Scientist: The binder covers a mostly helical surface near the N-terminus of the target, a DUF4269 domain-containing protein from Bacillales, along with part of a neighbouring strand.

The target sequence is: MRPDHYKLLYDFVSWAGEQPHIAGIALVGPGADDENEEDSDLSFLIISDKKTKTLETILHQFQFDLMEQATREEWGLLTTLRIVYGGGIKAEYGVAGEEWLQLPMDQAMGDTVMKGFKVIWEREEMFGQITGYIEAHQF

The starting design, a 68-residue minibinder, is: SKNYTMSEAIEELRKLEKEASERGLPEAAALARQIREDLERLGPRVSWDRFALRVLVIEFLIRYLAAQ

A model of the two together, with the target as the first chain:
Amino acid sequence: MRPDHYKLLYDFVSWAGEQPHIAGIALVGPGADDENEEDSDLSFLIISDKKTKTLETILHQFQFDLMEQATREEWGLLTTLRIVYGGGIKAEYGVAGEEWLQLPMDQAMGDTVMKGFKVIWEREEMFGQITGYIEAHQF
Amino acid sequence: SKNYTMSEAIEELRKLEKEASERGLPEAAALARQIREDLERLGPRVSWDRFALRVLVIEFLIRYLAAQ
């Protein structure tokens, strides 16, 4: 992982910790694997009690670098923003409410978290279902 | 990994910034400086969870510099 990716991680989590509606943050996918030395995009899973406001503030208030491209995809109760910043730094911001965590693990998210999953911070162990899934499928 | 006090983390980040600058690694130096300055500004208000993230980045910088 390049210093620019760690700068994005640091900047985003520092900013997000001051946002009152964000209840938990994790890294998902290969960028969350400490032993992965490949240059991987960062994918965040963000749990918020104000999903739409959180998406708007990530897009319009969080300042990392010049935003060159932004795309939005809907996956049921999960919405992802994919942002390309200057210098070719790419991030995905998956935002959902707590009700999304109550759904059964879909295969695409299951495959993603098996590639890497790191809780940055959480209220009341809210990511416990995901960590349980990972433990059940490691062997 | 390594347990850091706030003052130990700040001093380690100062050393990492200097080493990265001397080795011509400006992006690593800038990150170390940014984190150090943030810790100095926030002081003891930094929550344990957010402090642990900074330890993760310190450990990344140590490994990154060792590989150069």
């Amino acid at each position: 992982m390049r210093p620019d990716h760690y700068k994005l991680l640091y900047d985003f989590v520092s900013w997000a910790g001051e946002q009152p509606h964000i209840a938990g943050i994790a890294l998902v996918g290969p960028g969350a694997d400490d032993e992965n030395e490949e240059d991987s995009d960062l994918s965040f899973l963000i749990i918020s009690d104000k999903k739409t406001k959180t998406l708007e503030t990530i897009l319009h208030q969080f300042q990392f670098d010049l935003m060159e491209q932004a795309t939005r995809e809907e996956w049921g109760l999960l919405t992802t923003l994919r942002i390309v910043y200057g210098g070719g730094i790419k991030a995905e911001y998956g935002v959902a409410g707590e009700e999304w965590l109550q759904l059964p693990m879909d295969q695409a998210m299951g495959d993603t978290v098996m590639k890497g999953f790191k809780v940055i911070w959480e209220r009341e162990e809210m990511f416990g279902q995901i960590t349980g899934y990972i433990e059940a499928h490691q062997f | 990994s390594k347990n850091y006090t706030m003052s130990e983390a700040i001093e380690e980040l100062r050393k990492l910034e200097k080493e990265a600058s001397e080795r011509g690694l400006p992006e690593a130096a800038a990150l170390a400086r940014q984190i150090r300055e943030d810790l100095e500004r926030l002081g003891p208000r930094v929550s344990w969870d957010r402090f642990a993230l900074r330890v993760l980045v310190i450990e990344f910088l140590i490994r990154y510099l060792a590989a150069q």

How do the two fit together?

Colleague: The binder's second and third helices lie against the target helix carrying Y6 and Y10, and the third also reaches target strand residues K118 and W121. All structures and outcomes here are computed predictions, with no experimental check. Each design is compared with the parent, meaning the best design so far.

Scientist: What does L31->K/V57->E do in the binder?

Colleague: It is predicted to diminish binding greatly. In the parent, L31 on helix 2 rests against target Y6 and K7, and V57 on helix 3 also meets Y6. The variant has no reliable placement. Putting charges around an aromatic ring is plausibly costly, though neither replacement can be blamed alone.

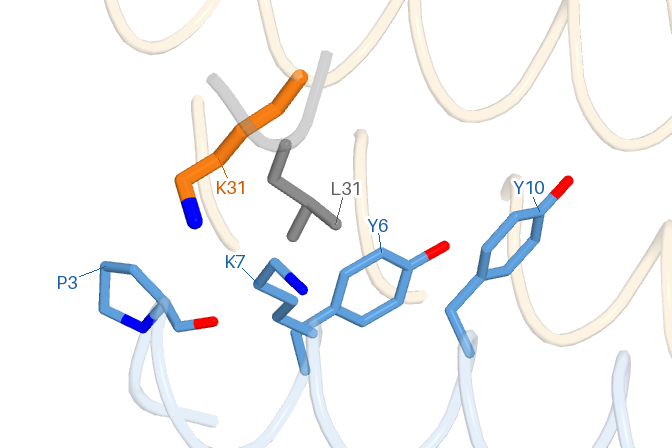
Binder L31->K near target P3, Y6, K7 and Y10, with the old side chain gray, the new one orange and target residues blue. Only one of the repeated predictions is pictured each time, with dashes for its possible hydrogen bonds; a bond that most other predictions lack is treated as absent in the text.

Scientist: How about D49->A, on helix 3?

Colleague: Predicted binding diminishes. Binder D49 lies against target W121, and with alanine the binder's position becomes uncertain. The smaller side chain may give up useful contact with that ring.

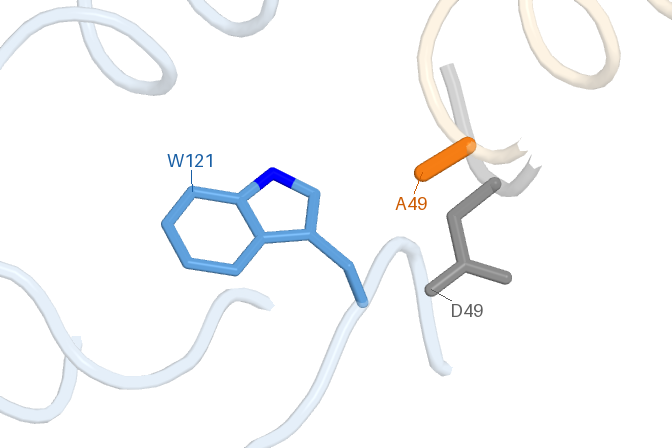
Binder D49->A beside target W121.

Scientist: And L31->W/Q34->Y, both on helix 2?

Colleague: This pair is expected to diminish binding. Binder Q34 hydrogen bonds to target K7 and D11 and leans on Y10, next to L31's patch. No dependable complex emerges, but two large rings may crowd a space that suits leucine and a slender amide.

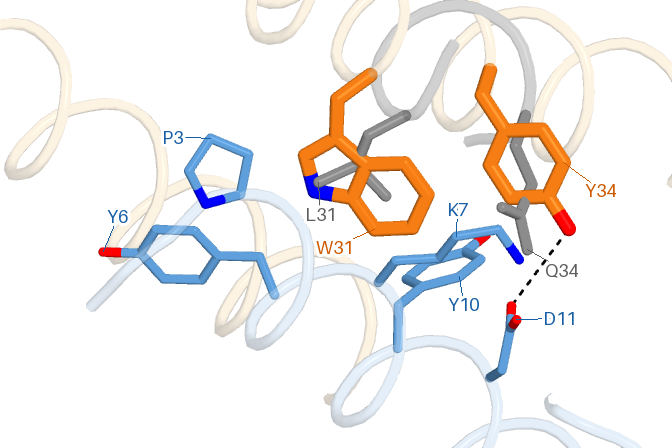
Binder L31->W/Q34->Y with target P3, Y6, K7, Y10 and D11.

Scientist: What happens with L53->V?

Colleague: It is predicted to boost binding, and this design becomes the parent. On helix 3, leucine contacts target L9 and V13; valine keeps both and adds Y10. The shorter branched side chain may let the helices settle together differently. An unfavorable approach between binder E27 and target D4, both negative, also disappears.

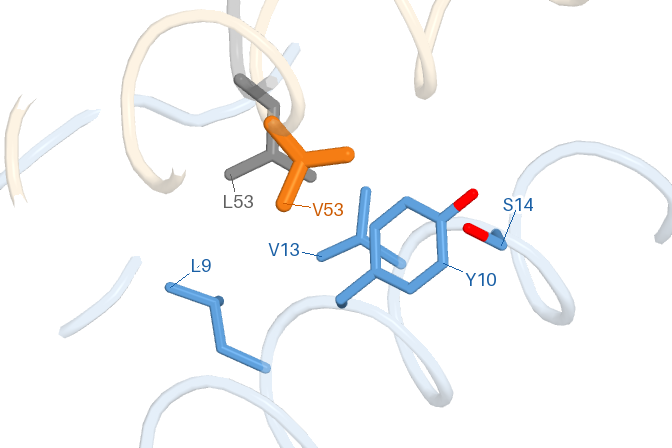
Binder L53->V among target L9, Y10, V13 and S14.

Scientist: With V53 in place, how does D49->A fare?

Colleague: Computed binding diminishes sharply. Binder D49 has no consistent target contact in this parent, and the alanine variant cannot be placed with confidence, so the contacts do not explain the loss.

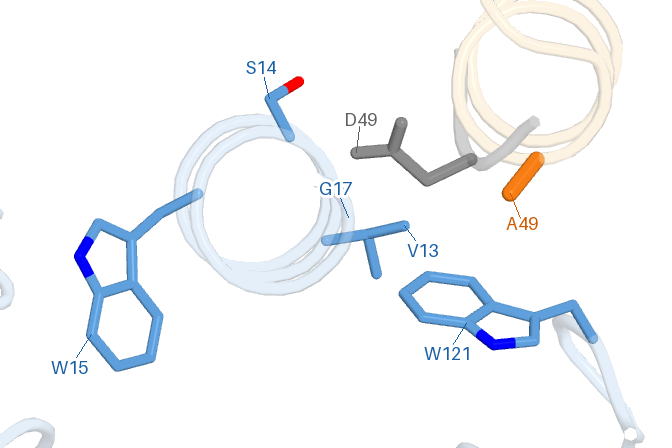
Binder D49->A near target V13, S14, W15, G17 and W121.

Scientist: What about D49->P?

Colleague: That is also predicted to diminish binding greatly. There is no steady contact to lose, yet the bound arrangement becomes unclear. Proline can disturb a helix, but alanine fares badly too, so the aspartate itself may matter indirectly in this parent.

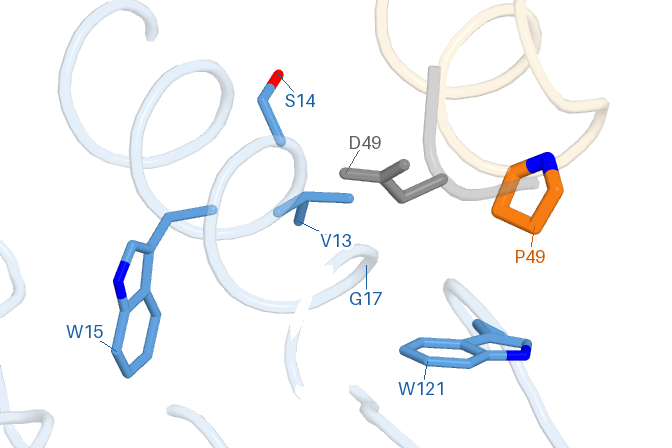
Binder D49->P near target V13, S14, W15, G17 and W121.

Scientist: Back on helix 2, what does I35->M do?

Colleague: Expected binding is much diminished. Binder I35 sits against target Y10, while the methionine variant finds no convincing fit. Both side chains are hydrophobic, which suggests that isoleucine's compact, branched shape matters here.

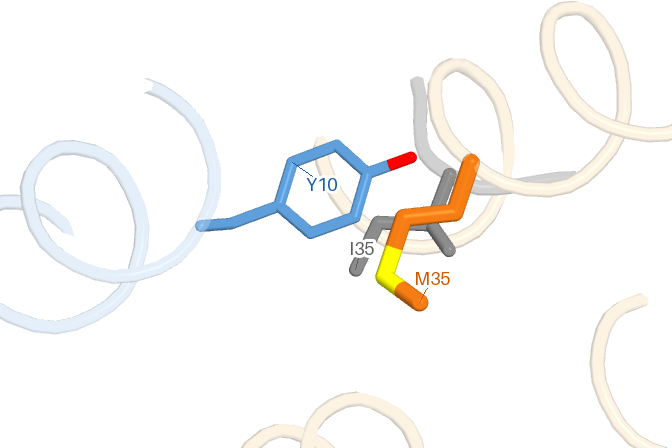
Binder I35->M, overlaid on the parent's pose, beside target Y10.

Scientist: And F60->A, on helix 3?

Colleague: The replacement is predicted to diminish binding. Phenylalanine spans target R2, P3 and Y6, whereas alanine reaches only Y6, and binder E27 again approaches the like charge of target D4. A methyl group probably covers too little of this patch.

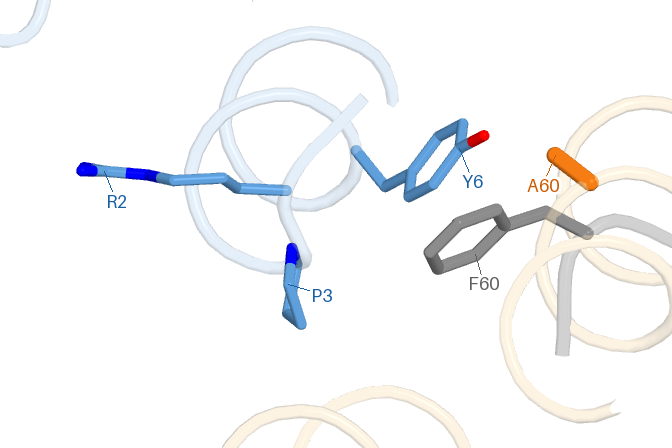
Binder F60->A with target R2, P3 and Y6.

Scientist: How does L31->Y/D49->T compare with the parent?

Colleague: It diminishes modelled binding by a wide margin. It replaces the leucine lying on target Y6 and K7, along with an aspartate that has no steady partner. The new contacts are unresolved, and either replacement could be responsible.

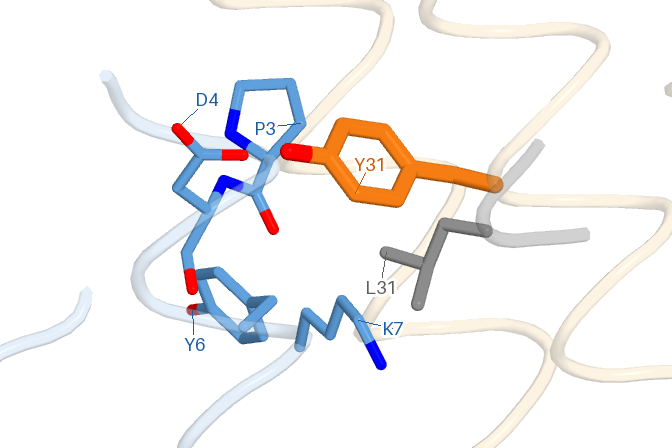
Binder L31->Y, overlaid on the parent's pose, near target P3, D4, Y6 and K7.

Scientist: What comes of R54->A?

Colleague: A large boost in binding is predicted, so A54 joins V53 in the new parent. Binder R54, on helix 3, hydrogen bonds to target Y10 in the starting design but has no stable contact once V53 is present. Alanine only grazes Y10, and the gains lie elsewhere: binder R50 settles on Y10, binder D49 hydrogen bonds to target W121, and binder L31 reaches target P3, although binder L56 leaves target K118. Removing a long, charged side chain with no partner may make room for its neighbours.

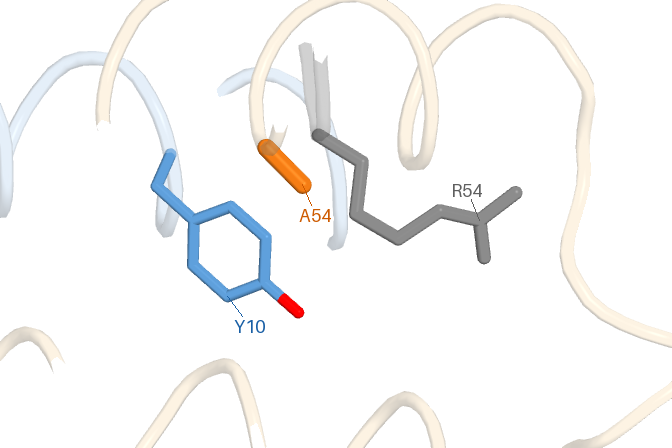
Binder R54->A beside target Y10.

Scientist: From there, what about D49->A/F60->L?

Colleague: Together they are predicted to boost binding, and both carry forward. Binder A49 still touches target W121, but loses the aspartate's hydrogen bond to it and the contact with target V13. Binder L60 keeps target Y6 while giving up M1, R2 and P3. Elsewhere, binder R50 gains a hydrogen bond to target Y10 and binder L56 meets target L9 and K118, while binder L31 and V57 leave target P3 and Y6, respectively. Helix 3 may be seated better overall. Neither replacement earns the credit alone, particularly as D49->A by itself fares poorly in earlier parents.

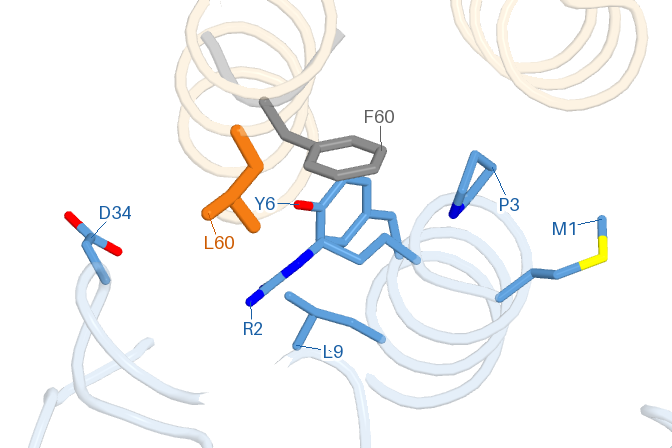
Binder F60->L with target M1, R2, P3, Y6, L9 and D34.

Scientist: What does A52->Q/R63->A do on that same helix?

Colleague: Predicted binding is essentially unchanged, and the parent stays. Binder position 52 just brushes target I120 as either residue. Binder R63 forms a salt bridge with target loop residue D34, which alanine loses. That bridge may be worth little, unless the glutamine compensates.

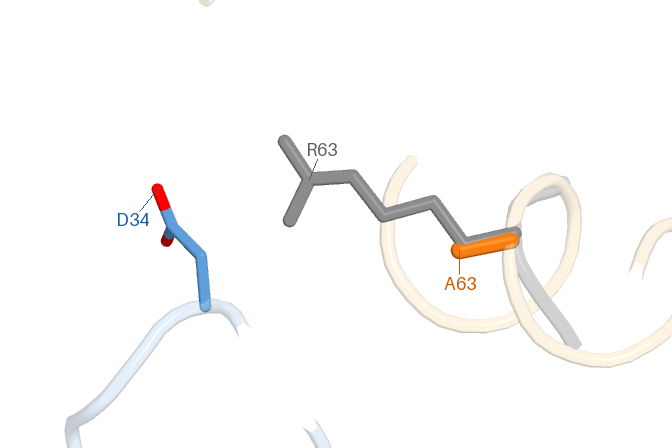
Binder R63->A beside target D34.

Scientist: And I35->Y/D38->P?

Colleague: Binding is expected to diminish severely. Both parent residues press on target Y10 from helix 2, and binder D38 also hydrogen bonds to it. The variant has no trustworthy bound structure. Proline cannot supply that side-chain bond and may kink the helix, while tyrosine may be too bulky.

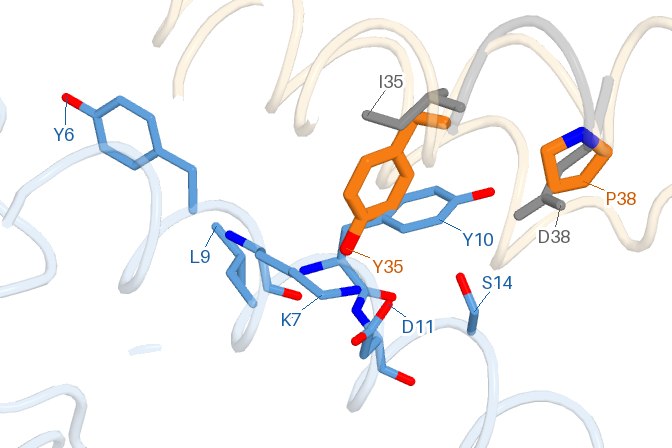
Binder I35->Y/D38->P, overlaid on the parent's pose, with target Y6, K7, L9, Y10, D11 and S14.

Scientist: How does V53->Y turn out?

Colleague: It greatly diminishes computed binding. Valine nestles among target L9, Y10 and V13; tyrosine keeps only V13 and extends to target I120. Binder A49 loses target W121, and binder L56 and V57 both lose target L9. The ring probably wedges helix 3 away, consistent with valine also outranking the larger leucine.

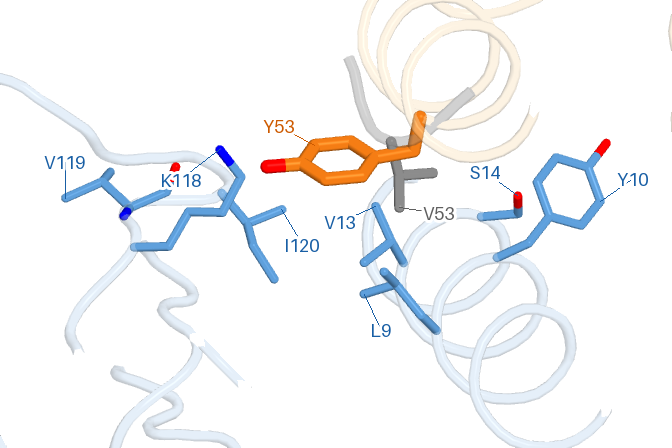
Binder V53->Y among target L9, Y10, V13, S14, K118, V119 and I120.

Scientist: What about E27->R/L31->D, on helix 2?

Colleague: The prediction is diminished binding. Binder E27 touches target P3, while the arginine forms a salt bridge with target D4. But binder D31 contacts only P3, abandoning leucine's hold on target Y6 and K7. Binder Q34 also loses its hydrogen bond to K7, and binder V57 leaves target L9. The salt bridge and new contacts at the edges apparently cannot offset these losses.

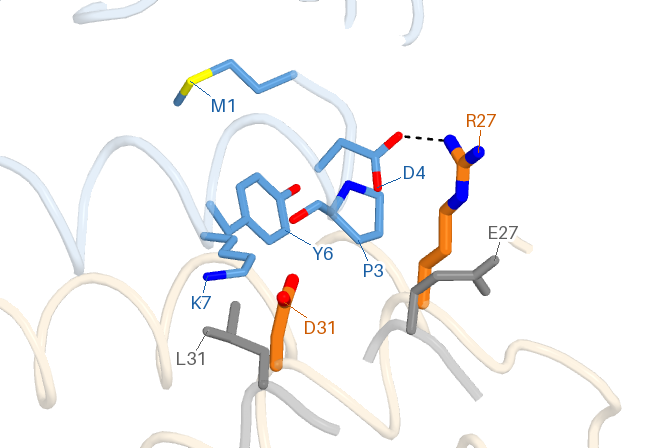
Binder E27->R/L31->D with target M1, P3, D4, Y6 and K7.

Scientist: And D38->R/L56->Y?

Colleague: This design is predicted to diminish binding heavily. Arginine only skims target Y10, losing the aspartate's hydrogen bond, and binder R50 lets go of Y10 as well. Binder Y56 keeps leucine's contacts with target L9 and K118, adding target I120 and a hydrogen bond to target D34. The disruption around Y10 seems the likelier cause, though the replacements are not separated.

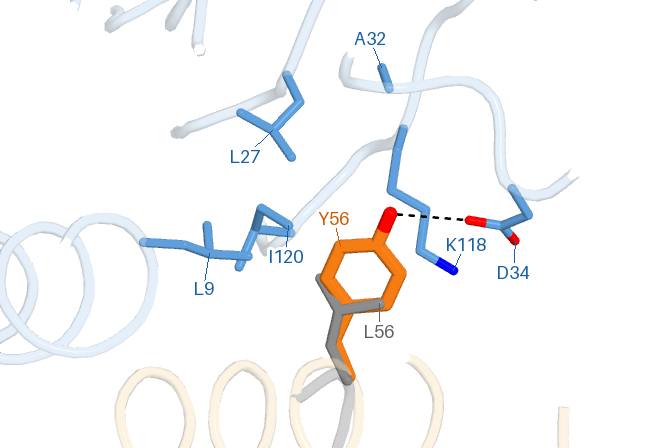
Binder L56->Y with target L9, L27, A32, D34, K118 and I120.

Scientist: Which design is best overall?

Colleague: The one carrying D49->A/L53->V/R54->A/F60->L, which together are predicted to boost binding greatly over the start. Its interface is modelled with confidence.

Its sequence is: SKNYTMSEAIEELRKLEKEASERGLPEAAALARQIREDLERLGPRVSWARFAVAVLVIELLIRYLAAQ

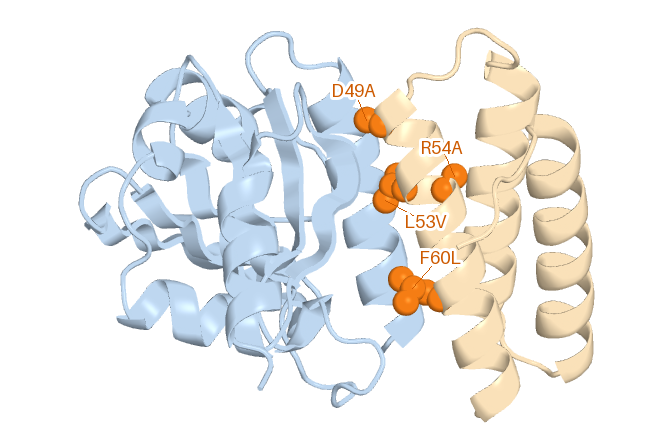
The whole final complex, with the target pale blue, the binder pale orange and side chains that differ from the start as orange spheres.

Scientist: So what does this target want from a binder?

Colleague: The predictions favor a close fit around target Y10 and Y6. Y10 is surrounded by binder Q34, I35, D38, R50 and V53. That means compact, branched hydrophobic side chains at 35 and 53, hydrogen bonding partners at 38 and 50, and a small residue nearby at 54. Binder Q34 also bonds to target K7 and D11, and binder R50 pairs with target E18.

Target Y6 is covered by binder L31, L60, L61 and Y64, and target L9 by binder V53, L56 and V57, so these positions suit largely nonpolar side chains, with something bigger than alanine at 60. Alanine at binder position 49, against target W121, is favored only in the design that also has A54 and L60.

The predictions argue against charges or large rings at binder position 31 and a charge at 57, though that evidence comes from paired replacements. They also disfavor bulk at 53, proline at the helical positions tried, and giving up contacts with the two target tyrosines in exchange for polar bonds at the rim.